# Designing a minibinder for an ArsR family regulator

The target is an ArsR family transcriptional regulator from Paenibacillus.

Target sequence: MEQAKPNPDNKPAMDVFQAIADPSRRKLLEMLGDEEMPVTAISSHFSMTRTAVSKHLRILTDAGLLTERKVGRETRYRLEPAPLQELKRWLAYYDRFWDNKMLALQRYVESSDDSQTSSS

Starting minibinder: MSEREKETLEIAKKKSKSYLKDGVSPYETLLSSFFYAQYKGYSRKSTSKILDEVREFIIEELKNQ

Modelled complex:
């Protein structure tokens, strides 16, 4: 099975898309990186409540993006790499799609320091 | 644009406005709409139409800030 060739038949599960549509959940994934962390450590990096962080972690875990491990009375979370690798391969299929959409937006953001306009 | 697409677009615009107000970058805001459209099961063509509209909405919101 060649895993380097993106195609729409390798689309991640719908739960993955729901889980990463929220920017706070994407920040949680970024913060974890290669580490395994308890909820308390994760919560200390965010302004949201511990309850909100726990809800986000449950959503990510249910989508298969995190693995939880109970250590005594605490639960520790780490990234599950396989679904993220599948997502990365699938996103490569969209590379030119993204380039077109993002280029116009980036030009507008950069040019607003220079007072250039985009179409309304 | 179908009625279903219009409903999704309105939700995506509402979410985008909230994200921008919370300080989410325009890039991350549009990315959220992309994943939302994929969650809703849209084709590549329908997703592209939705994202074009969301991108224009984001640009307009930035003009108003």
């Amino acid at each position: 099975m060649e895993q380097a060739k993106p195609n729409p038949d390798n689309k991640p599960a719908m739960d993955v898309f729901q889980a990463i549509a929220d920017p706070s959940r994407r920040k949680l994934l970024e913060m974890l990186g290669d580490e395994e962390m308890p909820v308390t450590a994760i919560s200390s990096h965010f302004s949201m409540t511990r309850t909100a962080v726990s809800k986000h972690l449950r959503i990510l875990t249910d989508a298969g993006l995190l693995t939880e491990r109970k250590v005594g009375r605490e639960t520790r979370y780490r990234l599950e790499p396989a679904p993220l690798q599948e997502l990365k391969r699938w996103l490569a299929y969209y590379d030119r799609f993204w380039d077109n959409k993002m280029l116009a937006l980036q030009r507008y953001v950069e040019s607003s320091d220079d007072s250039q306009t985009s179409s309304s | 644009m179908s009625e279903r697409e219009k409903e999704t677009l309105e939700i995506a615009k509402k979410k985008s406005k909230s994200y921008l107000k919370d300080g989410v970058s325009p890039y991350e805001t549009l990315l959220s709409s992309f994943f939302y459209a994929q969650y809703k099961g849209y084709s590549r063509k329908s997703t592209s139409k939705i994202l074009d509209e969301v991108r224009e909405f984001i640009i307009e919101e930035l003009k108003n800030q």

Nothing was measured in a lab: every structure here was computed, and every effect was judged from the predicted interface.

Trial 1. Q38L and Y39D, made on the starting design as parent, were predicted to weaken binding greatly. In the binder's second helix, Q38 had hydrogen-bonded to target K11, while Y39 lay against target M14, F17 and Q18. The variant could not be placed reliably, perhaps because leucine cannot form that bond and aspartate offers little hydrophobic surface.

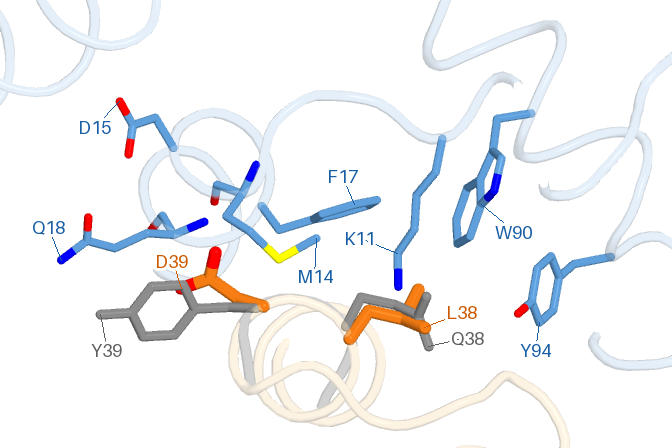
Q38L and Y39D on the parent's pose near target K11, M14, F17 and Q18, with old side chains gray, new ones orange and target residues blue. In every panel, a dashed line is a polar contact in that particular model; the text follows the consensus of the predictions, so the two can differ.

Trial 2. With F35L, R44S and D52E, computed binding went down. L35 still met target F17, I20, A21 and R26, and E52 kept the salt bridge to target K101. In the third helix, S44 lost arginine's hydrogen bond and packing with target Y93. That loss or the smaller side chain at 35 may have been responsible.

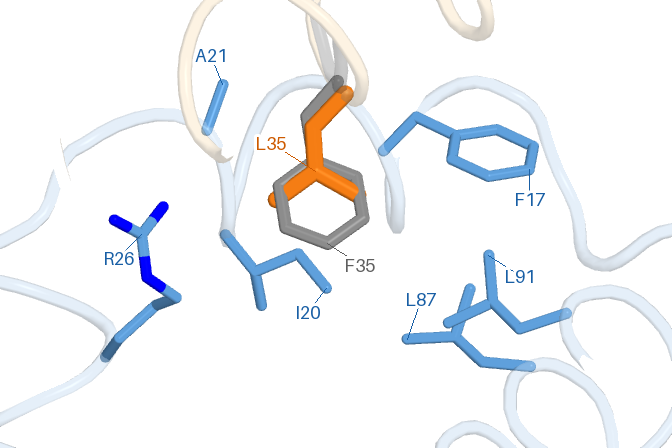
F35L beside target F17, I20, A21 and R26.

Trial 3. The combination F34I, Q38V and Y39L ranked far lower. It removed the rings facing target W90, L91, Y94 and W98 on one side and target M14 and F17 on the other, along with the bond to target K11. No dependable complex emerged. Isoleucine and valine, branched near the backbone, may also have suited the helix poorly.

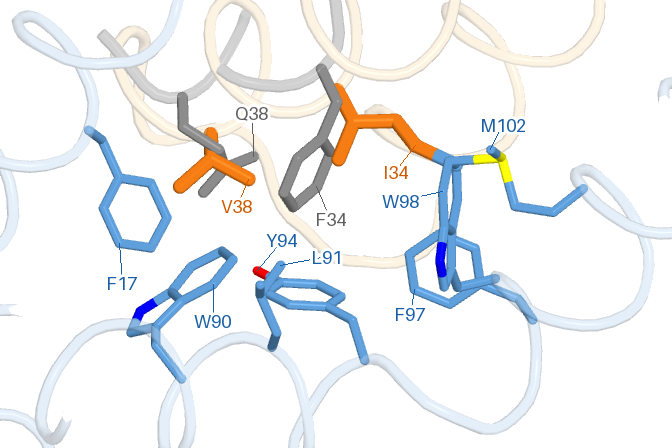
Q38V and F34I near target F17, W90, Y94 and W98.

Trial 4. For F34L with D52E, the predicted effect was positive, and this variant became the parent. L34 stayed against target W90, Y94 and W98 but left L91, while E52 gave up the salt bridge and only grazed target F97. Binder Y27 traded target M102 for backbone hydrogen bonds with W98 and Q106, and binder L30 reached target F97. A smaller residue at 34 may have let the helix settle differently, though neither substitution was tested alone.

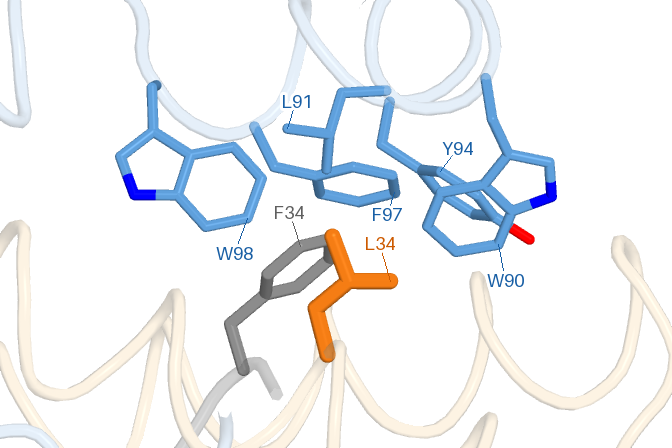
F34L among target W90, L91, Y94 and W98.

Trial 5. P26K, E52W and R55K made the design much less likely to bind, by the model. P26, in the second helix, had rested on target L105 and Q106, whereas K26 found no lasting partner. K55 lost arginine's salt bridge to target D99 and its contact with M102. W52 did lean on target F97, apparently too little compensation.

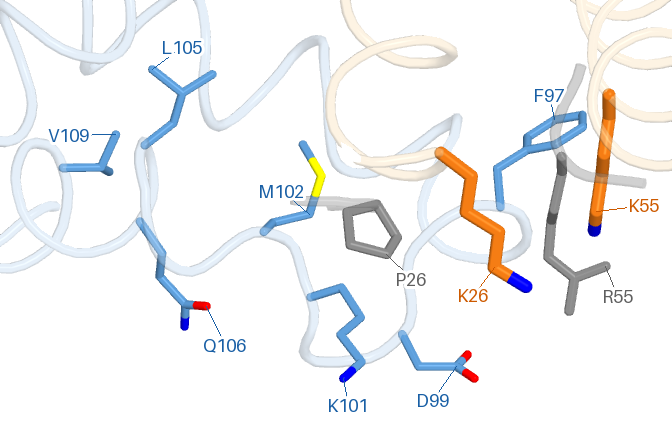
R55K and P26K near target D99, M102, L105 and Q106.

Trial 6. Computed binding fell sharply with Y19F, Y27I and R55H. F19, in the first helix, still touched target P23. I27 moved to target M102 and L105 without Y27's backbone hydrogen bonds, and H55 sat against target K101 and L105 without the D99 salt bridge. E52 gained a bridge to target K101, but the lost polar links may have mattered more.

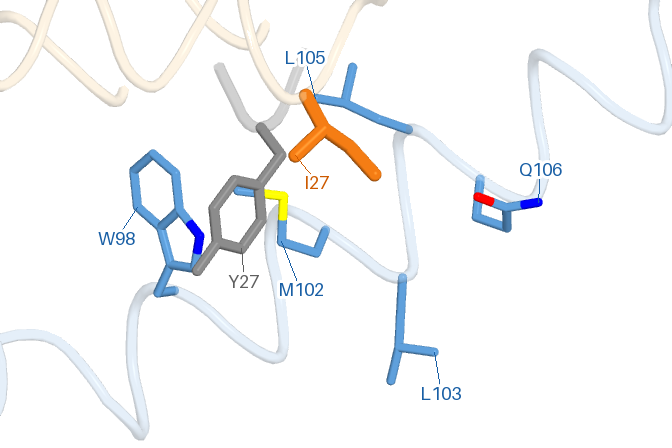
Y27I near target W98, M102, L105 and Q106.

Trial 7. S25E, Y27Q and R44V were predicted to strengthen binding, and all were carried into the new parent. The binder shifted on the target. Where R44 had touched only target Y93, V44 nestled among W90, Y94, F97 and W98, an aromatic cluster that plausibly suits a compact hydrophobic side chain. Q27 lay along target L105 and Q106, binder L30 and L31 moved from target W98 toward L105 and M102, and binder T47 met target W98. E25, in a loop, made no consistent contact. The credit belongs to the set.

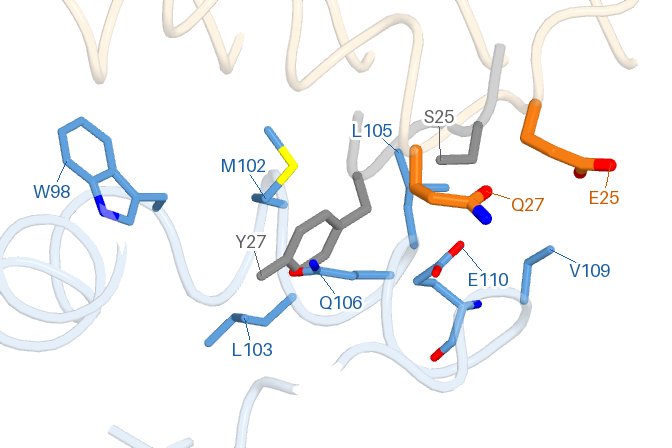
Y27Q and S25E near target M102, L105 and Q106.

Trial 8. S32P, E52D and R55I had a strongly negative predicted effect. S32 had hydrogen-bonded to target R26 and the backbone of A21, while E52 and R55 lay against target K101, with R55 also reaching L105. The model found no convincing placement. Proline removes the hydroxyl and tends to break a helix, making it a likely contributor.

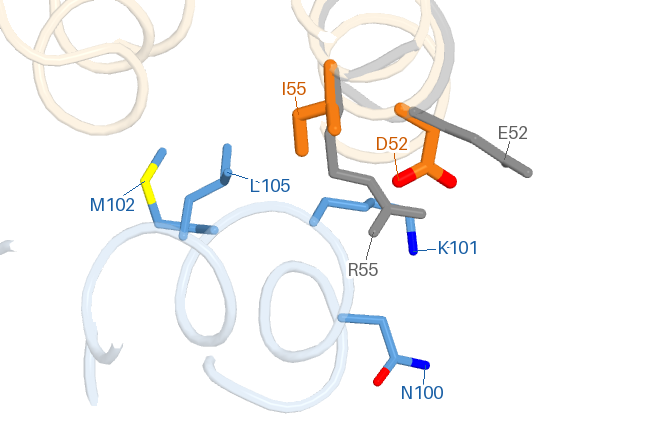
R55I and E52D on the parent's pose near target K101 and L105.

Trial 9. The variant carrying V24K, S48A and E52V ranked far below the parent. Loop residue V24 had touched target P23, and S48 had hydrogen-bonded to the backbone of target F97. The new pose was uncertain, but alanine cannot supply that side-chain bond, and valine at 52 has less reach toward target K101.

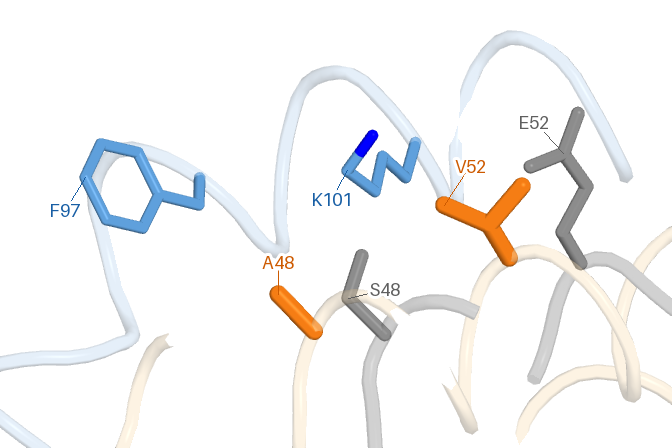
S48A and E52V beside target F97 and K101.

Trial 10. E28Y, F35W and R55L sent computed binding far down. E28 had formed a salt bridge with target R26, and F35 had fitted among target F17, I20, A21, L87 and L91. Without a trustworthy pose, the cause remains an inference: tyrosine lacks the charge, tryptophan may overfill the pocket, and leucine has less reach than arginine.

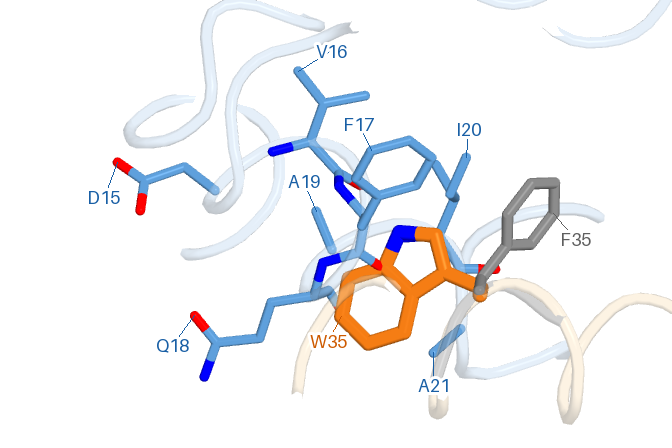
F35W on the parent's pose near target F17, I20 and A21.

Trial 11. Q27L, L30A and E52Q were predicted to weaken binding severely. L30 had spanned target K101, M102 and L105, next to Q27's contacts with L105 and Q106. The binder's position became unclear. Alanine probably left that surface poorly covered, though the other substitutions may have contributed.

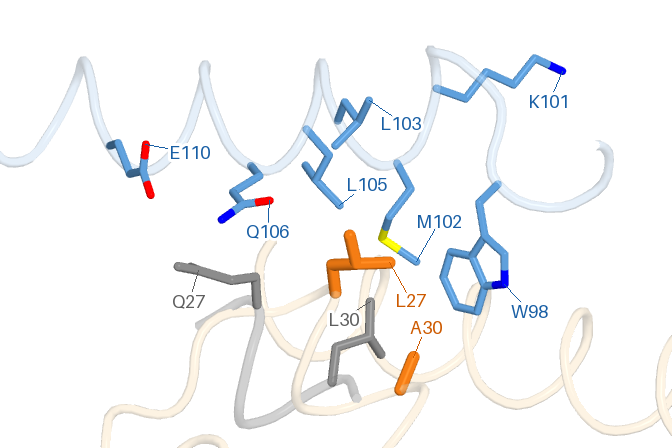
Q27L and L30A near target K101, M102, L105 and Q106.

Trial 12. With L30M and E52R, the design ranked lower. M30 kept target M102 and L105 but lost K101, and R52 brought a positive charge close to that same lysine, suggesting repulsion. Binder L31, L34 and V44 also lost touch with target M102, L91 and W90, respectively.

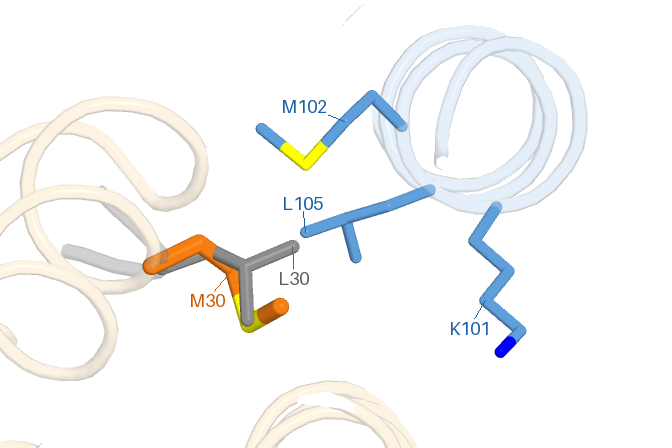
L30M beside target K101, M102 and L105.

Trial 13. The predicted effect of E52S with R55I was strongly negative. S52 hydrogen-bonded to target K101, and I55 still touched it, but position 55 no longer reached target L105 and V44 parted from target W90. Shorter side chains may have covered this helix less well, although these modest changes do not fully explain so large a drop.

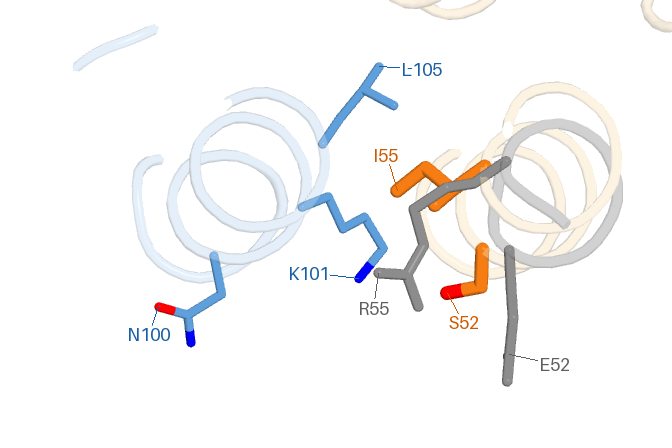
R55I and E52S beside target K101 and L105.

Trial 14. Y39Q, T47M and E52A left the design far less likely to bind, by the model. Q39 still touched target Q18 but lost tyrosine's hydrogen bond to it and the contact with F17. M47 only brushed target W98, A52 had no regular partner, and Q38's bond to target K11 disappeared. The interface seems to have loosened in several places.

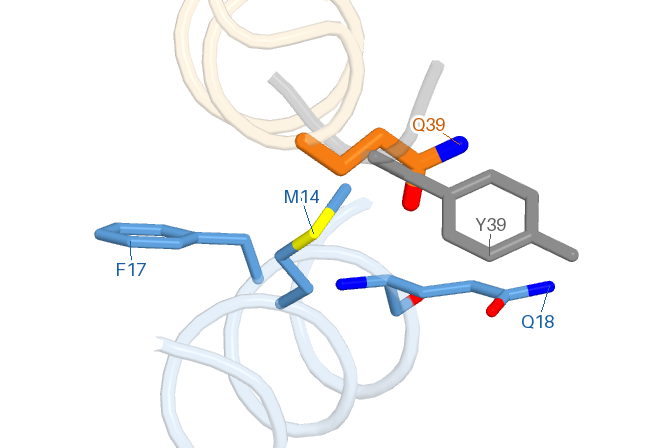
Y39Q near target M14, F17 and Q18.

Trial 15. V24M, Q27N and E52K lowered computed binding steeply. The parent's residues had touched target P23, the L105 and Q106 pair, and K101, respectively. The variant had no reliable docking position. Asparagine may have been too short, and lysine at 52 could have repelled target K101.

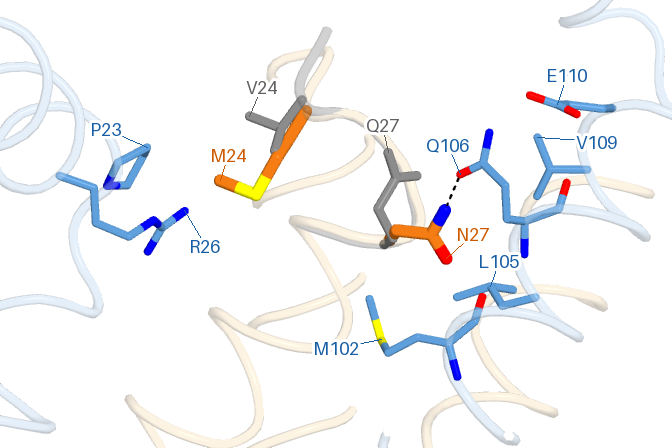
Q27N and V24M near target P23, L105 and Q106.

Trial 16. Together, L30Q, L34K and Y39E ranked far lower. They put polar or charged groups where the parent had covered target M102 and L105, L91 and W98, and F17. The model could not settle on a complex, consistent with the cost of burying such groups against hydrophobic surfaces.

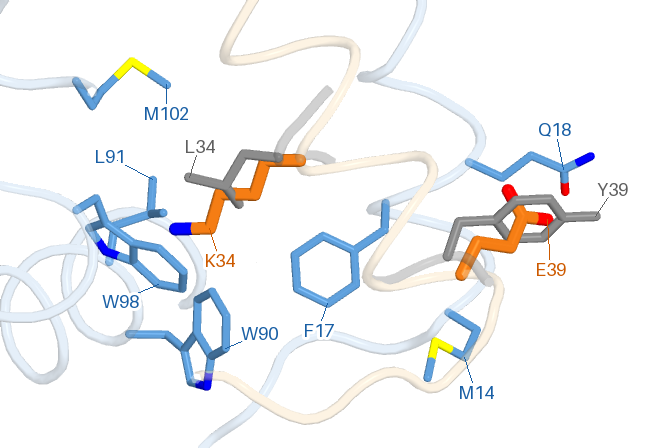
L34K and Y39E on the parent's pose near target F17, Q18, L91 and W98.

Trial 17. Q27V and V44E were predicted to weaken binding substantially. E44 left the aromatic cluster and hydrogen-bonded to target Y93, much as the starting arginine had. V27 exchanged target L105 for W98, and binder L31 and T47 lost target M102 and W98, respectively. A charge at 44 may have disfavored the parent's arrangement, though its effect was not isolated.

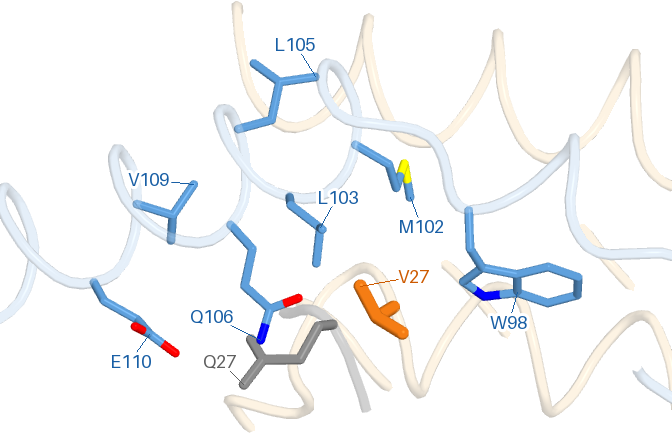
Q27V near target W98, L105 and Q106.

The best design overall came from trial 7 and carried S25E, Y27Q, F34L, R44V and D52E. It ranked far above the start, with a confidently predicted interface.

Final minibinder: MSEREKETLEIAKKKSKSYLKDGVEPQETLLSSLFYAQYKGYSVKSTSKILEEVREFIIEELKNQ

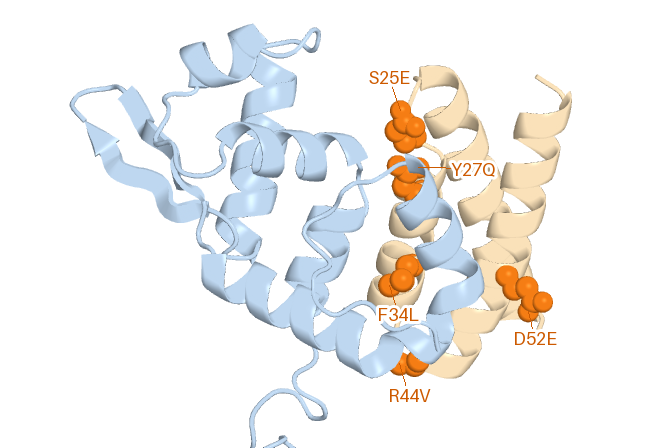
The final complex, with the target pale blue, the binder pale orange and side chains that differ from the start as orange spheres.

Because substitutions always came in groups, individual preferences remain inferences. The predictions favor a hydrophobic core on the binder's second and third helices: leucines at 30, 31 and 34 against target L91, W98, M102 and L105, phenylalanine at 35 in the pocket by target F17 and I20, and a compact valine at 44 among target W90, Y94, F97 and W98.

Around that core, they favor keeping binder E28 and S32 paired with target R26, Q38 with target K11, Y39 with target F17 and Q18, and S48 with the backbone of target F97. Long polar side chains at 27, 52 and 55 (glutamine, glutamate and arginine) suit the target helix from K101 to Q106.

The predictions argue against charges on the hydrophobic patches, a positive residue at 52, proline at 32, resizing F35, and shortening the side chains at 30, 39 or 55.